Side-chain edits in an antibody Fv against the acetolactate synthase small subunit

The target is the Xanthomonadales-type acetolactate synthase small subunit from Pseudomonadota, or possibly one domain of it: MRYQIDLIMRRAEGALARVIGTAERRGFQPIGVDGGLQSDGEHWHLRMNVEGQRSGEGLQAQLRKLHDCLAVEVSPCR

The starting binder is an antibody Fv: VH: QVQLQESGPGLVKPSQTLSLTCSFSGFSYEISGLTLGWIRQPSGKGLEWLAYIDSNDNKYYNPSLKSRLTISKDTSKNQVSLKITSVTAADTAVYFCARFLLGYILYWGQGTLVTVSS VL: DIQMTQSTSSLSASVGDRVTITCRASQRIDLNLAWYQQKPGKAVKLLIYYTSIRQSGVPSRFSGSGSGTDYTLTISSLQQEDFATYFCQQGLNNTVTFGQGTKLEIK

This is the structural model for those sequences.
């Protein structure tokens, strides 16, 4: 099952690595990562496509626990 | 490209129930995973959010209208519907369906006019 | 509920002008603020989300800023196609409210 993950994140040391690591520890393989520091110099909008056998709802809940994740939405995709 | 297409009655008499349907076409996703909802705009006036339903089927309503609103999702038809009971002239508006993401509205439909009149 | 106020309902400007449209929230909204453009006969278009993030395909002359309760949309050099009505919107706590709109007209 494939999912698209949309995140708004603080600019913080290690934040990007924690997001990717959380997805992998939950059994989701990243298959695409796009995004970057936004023009405000303070936030990232990260878009990540993942594959996994577990629920996207569970992944969304885990990502929302990360201090640096300000908004998270996980959507199924093909 | 995702397309959102509203369908409504055009004209509704006061005290009746207004029913709206939004169909999604030209897309590669099931709507079950999308946050979808409705916004309206009376002629020459501002925008008013009505409701949305998220990927977990949690339903959220404008508190001032909640008692009259019902939102539902039919994934087998790729449709989201809204019902508004006991309509009055104040419910005359253009009704938009919308795709919500991260608390903002990513895509809007073109809108459909509903007039409440005797 | 969080009330959003756009104190200016109408604003006149000329092509090439720098334009600023303001929006105030009745309480802090933690940067959960978006801007939309509406033209007659056209679908409403997302310009800016999360205060300052420009939607894909939106010209760089559009920018957003703000914090706490006070937010702005800026058009750095107004173009003919930018004459429209602009709405702010907050989406905190699974509720959605809009400002009243600011109509930008040709001077």

Binder residues are marked HC (heavy chain) or LC (light chain), and numbering is sequential along each chain. The site lies mostly on the target's strands, at Asp6, Ile8, His43, His45 and Leu70 through Pro76. It also takes in helical Glu57 and Gln60 and the loop residues Gln38 through Asp40 and Arg78. At the start, CDR-H3 rests on the strands, CDR-L2 reaches from Ile8 to Asp40, CDR-H1 meets Glu73 and CDR-H2 meets Glu57. All structures and binding effects here are computed, not measured.

1. With glutamine in place of HC Leu101 and isoleucine in place of LC Leu31, predicted affinity falls sharply from the start. HC Leu101, in CDR-H3, lies against target Asp6 and Glu73, whereas LC Leu31 only grazes target His43. The candidate cannot be placed reliably on the target. Making a packed side chain polar is the likelier cause, though the edits are not tested separately.

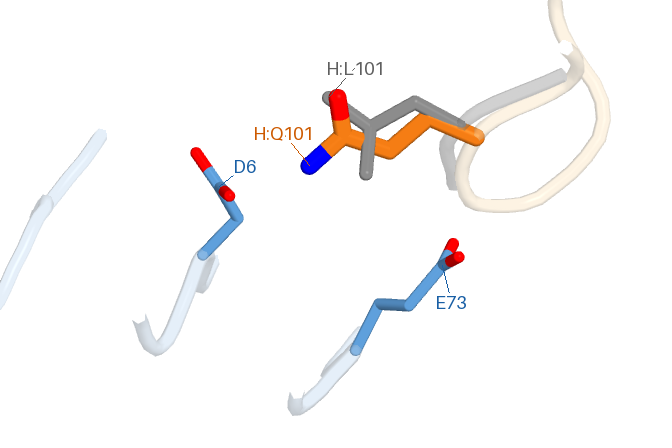
Glutamine in place of HC Leu101 by target Asp6 and Glu73, overlaid on the earlier pose, with the old side chain gray, the new one orange and target residues blue. Throughout, dashed lines are the polar contacts of just the one model drawn; the text counts only contacts that most of the models share.

2. Asparagine in place of LC Ser52 gives a poorer predicted binder. This CDR-L2 serine sits against target Asp40 and hydrogen-bonds to it. Asparagine can also donate a hydrogen bond, but its larger amide may not fit where a hydroxyl does; the new pose is too uncertain to check.

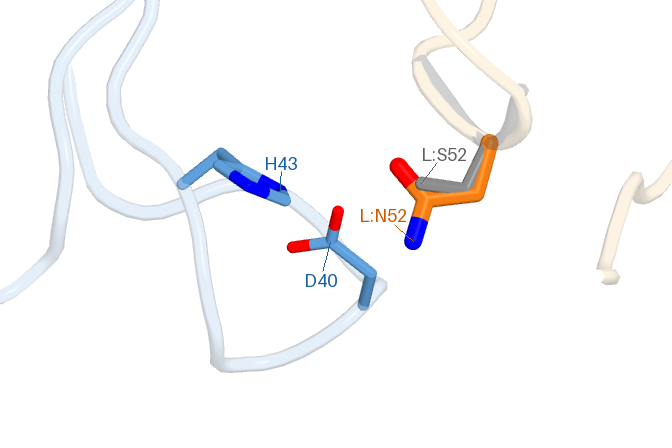
Asparagine in place of LC Ser52 by target Asp40 and His43, overlaid on the earlier pose.

3. Isoleucine in place of HC Leu102 and leucine in place of LC Tyr49 make a much poorer predicted binder. HC Leu102 nestles among target Asp6, Ile8, Ala71, Val72 and Glu73, with a backbone hydrogen bond to Glu73. LC Tyr49, a framework residue, covers target Ile8 and hydrogen-bonds to His45. No dependable pose emerges, and either isoleucine's branching near the backbone or the loss of tyrosine's ring and hydroxyl could be responsible.

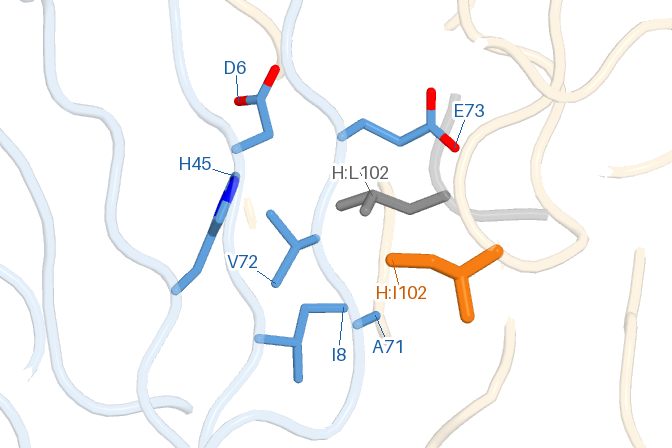
Isoleucine in place of HC Leu102, with target Asp6, Ile8, His45 and Ala71 through Glu73.

4. This candidate has tryptophan in place of HC Ser28, serine in place of HC Gly33 and leucine in place of LC Ile53, and predicted affinity falls steeply. The original CDR-H1 residues only brush the target's C-terminal end, while LC Ile53 leans on target Ile8 and Gln38. A change of shape there may matter, but with three edits and no trustworthy pose, the cause stays open.

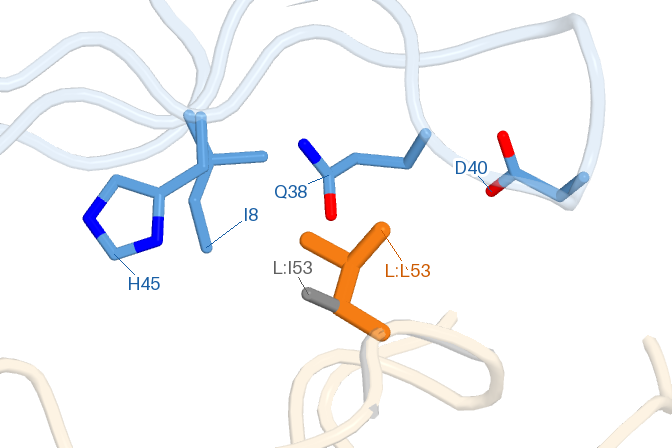
Leucine in place of LC Ile53 by target Ile8, Gln38, Asp40 and His45, overlaid on the earlier pose.

5. Lysine in place of HC Ser28, with proline in place of both LC Leu31 and LC Ser52, yields a far poorer predicted binder. Of the replaced residues, only LC Ser52 engages the target closely, at Asp40. Proline lacks its hydroxyl and restricts the backbone, so it might distort either light-chain loop, although the candidate's placement is unresolved.

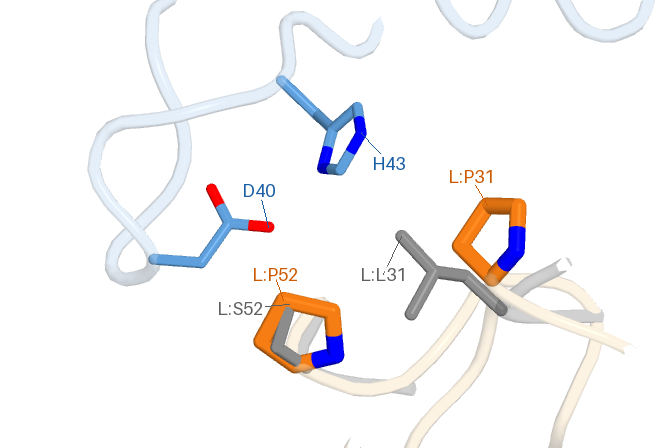
Proline in place of LC Ser52 and LC Leu31 by target Asp40 and His43, overlaid on the earlier pose.

6. With phenylalanine in place of LC Tyr50, predicted affinity rises, and the candidate becomes the running best. Either ring at this CDR-L2 position lies against target Ile8, His43 and Leu70. Removing the hydroxyl plausibly suits this largely nonpolar patch, since burying an unpartnered polar group is costly. The gain comes even though HC Asn56 loses its hydrogen bond to target Glu57.

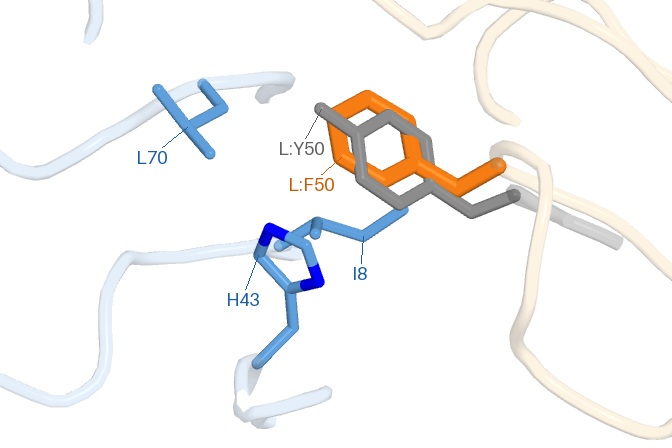
Phenylalanine in place of LC Tyr50, with target Ile8, His43 and Leu70.

7. Glutamine in place of HC Tyr29, histidine in place of HC Thr35 and arginine in place of HC Asn58 together make a better predicted binder, and all three carry forward. HC Gln29 only skims target Gln4 and Cys77, where tyrosine rested on Cys77. HC His35 lies against target Glu73 without threonine's hydrogen bond. In CDR-H2, HC Arg58 forms a salt bridge with target Glu57, which asparagine scarcely reached. That charge pair is an appealing explanation, but no candidate isolates it.

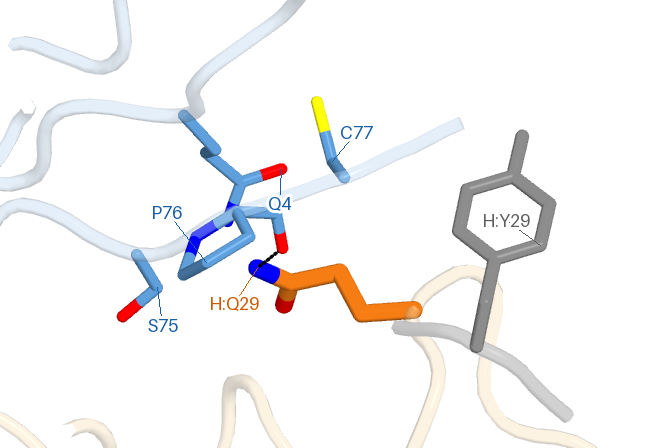
Glutamine in place of HC Tyr29 by target Gln4 and Ser75 through Cys77, with the old binder overlaid on the new pose.

8. Leucine in place of HC Gly33 produces a poorer predicted binder. This CDR-H1 glycine makes a backbone hydrogen bond to target Ser75 in the running best; leucine instead presses against Pro76 and Cys77. Its bulk may keep the loop from settling close to the strand.

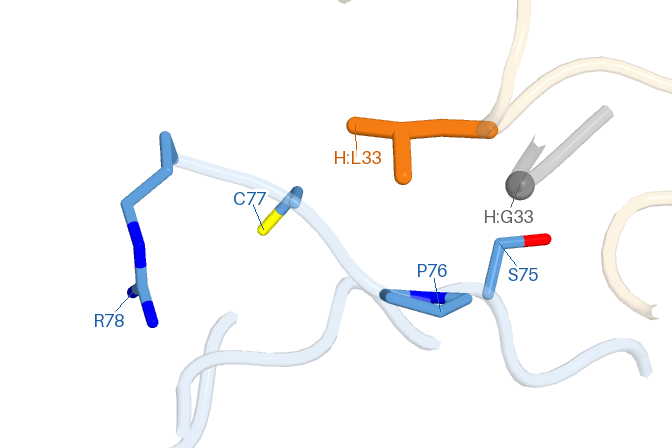
Leucine in place of HC Gly33, with target Ser75 through Arg78.

9. Phenylalanine in place of HC Ser28 leaves predicted affinity about level, and the edit is not kept. Both residues make only glancing contact with target Arg78, so the ring apparently finds little to bury itself against at this rim of the site.

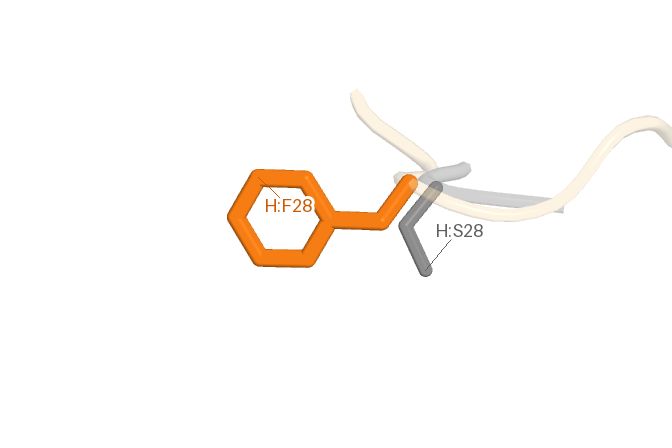
Phenylalanine in place of HC Ser28, with no target residue near enough to draw.

10. With alanine in place of HC Gly33, predicted affinity is essentially unchanged, so glycine stays. Alanine lightly touches target Ser75 and Pro76 without the backbone hydrogen bond, and HC Arg99 now lies near the like-charged target Arg47. Since alanine and leucine both lose that bond, size seems the better explanation for candidate 8.

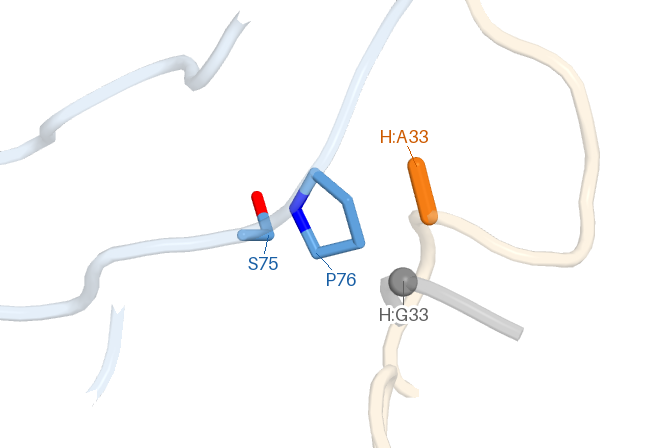
Alanine in place of HC Gly33, with target Ser75 and Pro76.

11. Phenylalanine in place of LC Ile53 makes a much poorer predicted binder. The ring retains target Ile8 and Gln38 and extends to His43, Trp44 and His45, while HC Leu101 picks up Glu73. However, LC Tyr49 comes off target Ile8, and LC Ser52 loses its hold on Asp40. The larger side chain seems to win its contacts by displacing its neighbors.

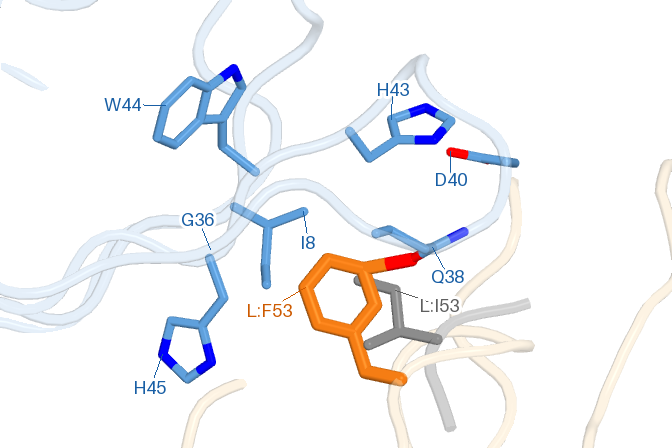
Phenylalanine in place of LC Ile53, with target Ile8, Gln38, Asp40 and His43 through His45.

12. With valine in place of HC Leu102 and tryptophan in place of LC Phe50, predicted affinity falls a long way. Both original residues bear on target Ile8, and the candidate has no convincing pose. Valine may be too short to fill leucine's space, tryptophan may be too broad for its patch, or both.

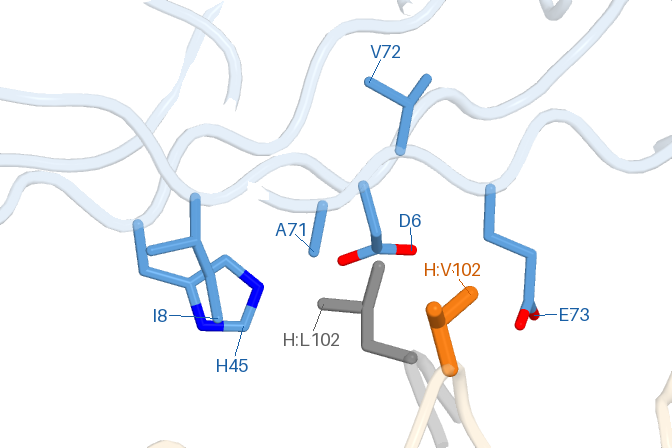
Valine in place of HC Leu102 by target Asp6, Ile8, His45 and Ala71 through Glu73, overlaid on the earlier pose.

13. The candidate with glutamine in place of HC Glu30 and lysine in place of LC Ser52 is a poorer predicted binder. HC Gln30 sits more closely against target Arg78 but gives up a complementary charge. LC Lys52 still touches target Asp40 and forms a salt bridge with Glu42, yet the hydrogen bond to Asp40 is gone. Either edit may be at fault, and a new salt bridge evidently guarantees no gain.

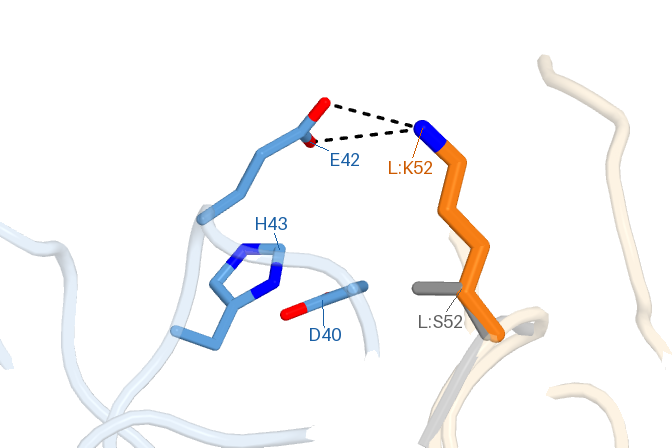
Lysine in place of LC Ser52, with target Asp40, Glu42 and His43.

14. Given asparagine in place of HC Ser28 and leucine in place of LC Phe50, predicted affinity falls sharply. HC Asn28 remains peripheral, while LC Leu50 keeps target Ile8 and His43 but no longer reaches Leu70. Elsewhere, HC Gln29 gains a hydrogen bond to target Ser75, and HC Leu101 replaces HC His35 against Glu73. Incomplete cover of the nonpolar patch is a reasonable suspect, though the leucine is not tested alone.

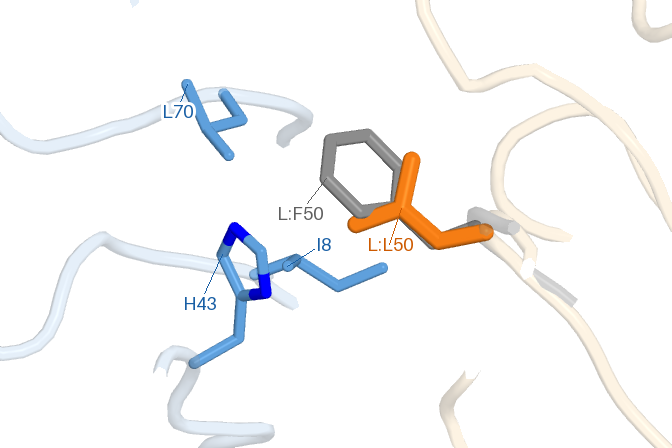
Leucine in place of LC Phe50, with target Ile8, His43 and Leu70.

15. Glutamine in place of HC His35 and asparagine in place of LC Leu31 give a poorer predicted binder. Glutamine lies against target Glu73 as histidine did, and neither residue at LC position 31 contacts the target consistently. The contacts do not explain this result.

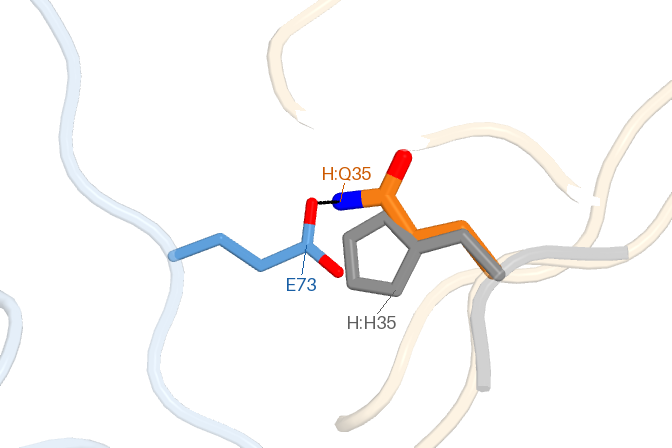
Glutamine in place of HC His35, with target Glu73.

16. With histidine in place of LC Ser52, predicted affinity falls steeply. Histidine stays against target Asp40 but trades the hydrogen bond there for a backbone one to Ser39, while LC Arg54 loses its own backbone bond and packing at Ser39. New heavy-chain contacts with target Glu73, Pro76 and Arg78 do not compensate. As with asparagine and lysine, a larger side chain appears unable to reproduce serine's close fit.

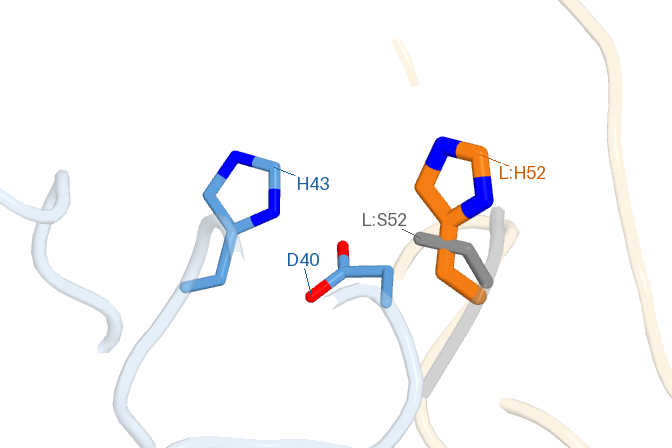
Histidine in place of LC Ser52, with target Asp40 and His43.

17. Threonine in place of HC His35 and glutamine in place of HC Ser55 make a better predicted binder, and both edits are kept. HC Ser55, in CDR-H2, hardly reached target Val74 and Pro76. Glutamine hydrogen-bonds to target Gln60 and the backbone of Val74, and lies along Glu73, Ser75 and Pro76. HC Thr35 has only faint contact with target Glu73, so glutamine's longer reach is the more plausible source of the gain, though the edits are not separated.

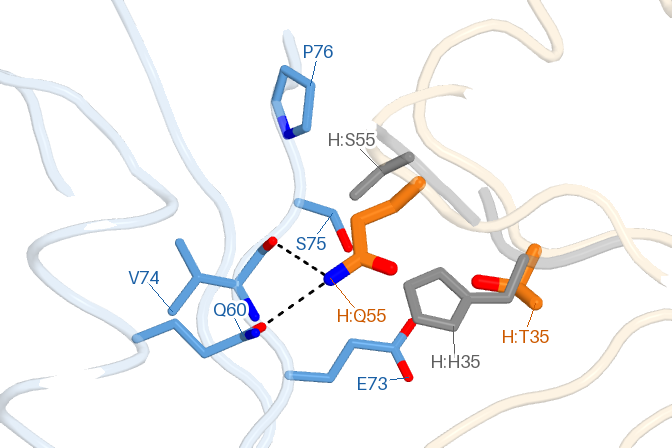
Glutamine in place of HC Ser55 and threonine in place of HC His35, with target Gln60 and Glu73 through Pro76.

Candidate 17 is the overall best, a far better predicted binder than the start, with a confidently modelled interface. It differs from the start at HC Gln29, HC Gln55, HC Arg58 and LC Phe50.

Its sequence is: VH: QVQLQESGPGLVKPSQTLSLTCSFSGFSQEISGLTLGWIRQPSGKGLEWLAYIDQNDRKYYNPSLKSRLTISKDTSKNQVSLKITSVTAADTAVYFCARFLLGYILYWGQGTLVTVSS VL: DIQMTQSTSSLSASVGDRVTITCRASQRIDLNLAWYQQKPGKAVKLLIYFTSIRQSGVPSRFSGSGSGTDYTLTISSLQQEDFATYFCQQGLNNTVTFGQGTKLEIK

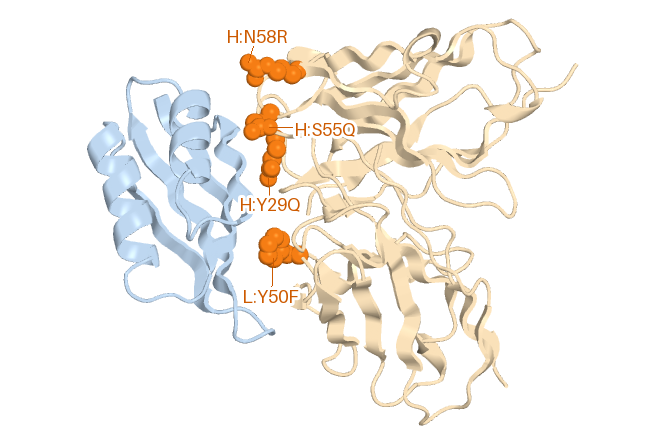
The whole final complex, with the target pale blue, the binder pale orange and side chains that differ from the start as orange spheres.

Against this target, the predictions favor closely fitted hydrophobic and aromatic side chains around its Ile8. HC Leu102, LC Tyr49, LC Phe50 and LC Ile53 all converge there, with HC Leu101 alongside on target Asp6. LC position 50 does best with a plain phenyl ring reaching target Leu70. Around that core, the favored designs use polar side chains of matching length: a short LC Ser52 for target Asp40, a longer HC Gln55 for Gln60 and the Val74 backbone, and a positive HC Arg58 for Glu57. LC Arg54 adds a backbone hydrogen bond to target Ser39.

The predictions disfavor larger residues at LC Ser52, a ring at LC Ile53 and bulk at HC Gly33, where alanine is tolerated. Replacing either CDR-H3 leucine also looks risky, although that evidence comes only from combined edits. Above all, they weigh against adding contacts at the expense of those that CDR-L2 already makes.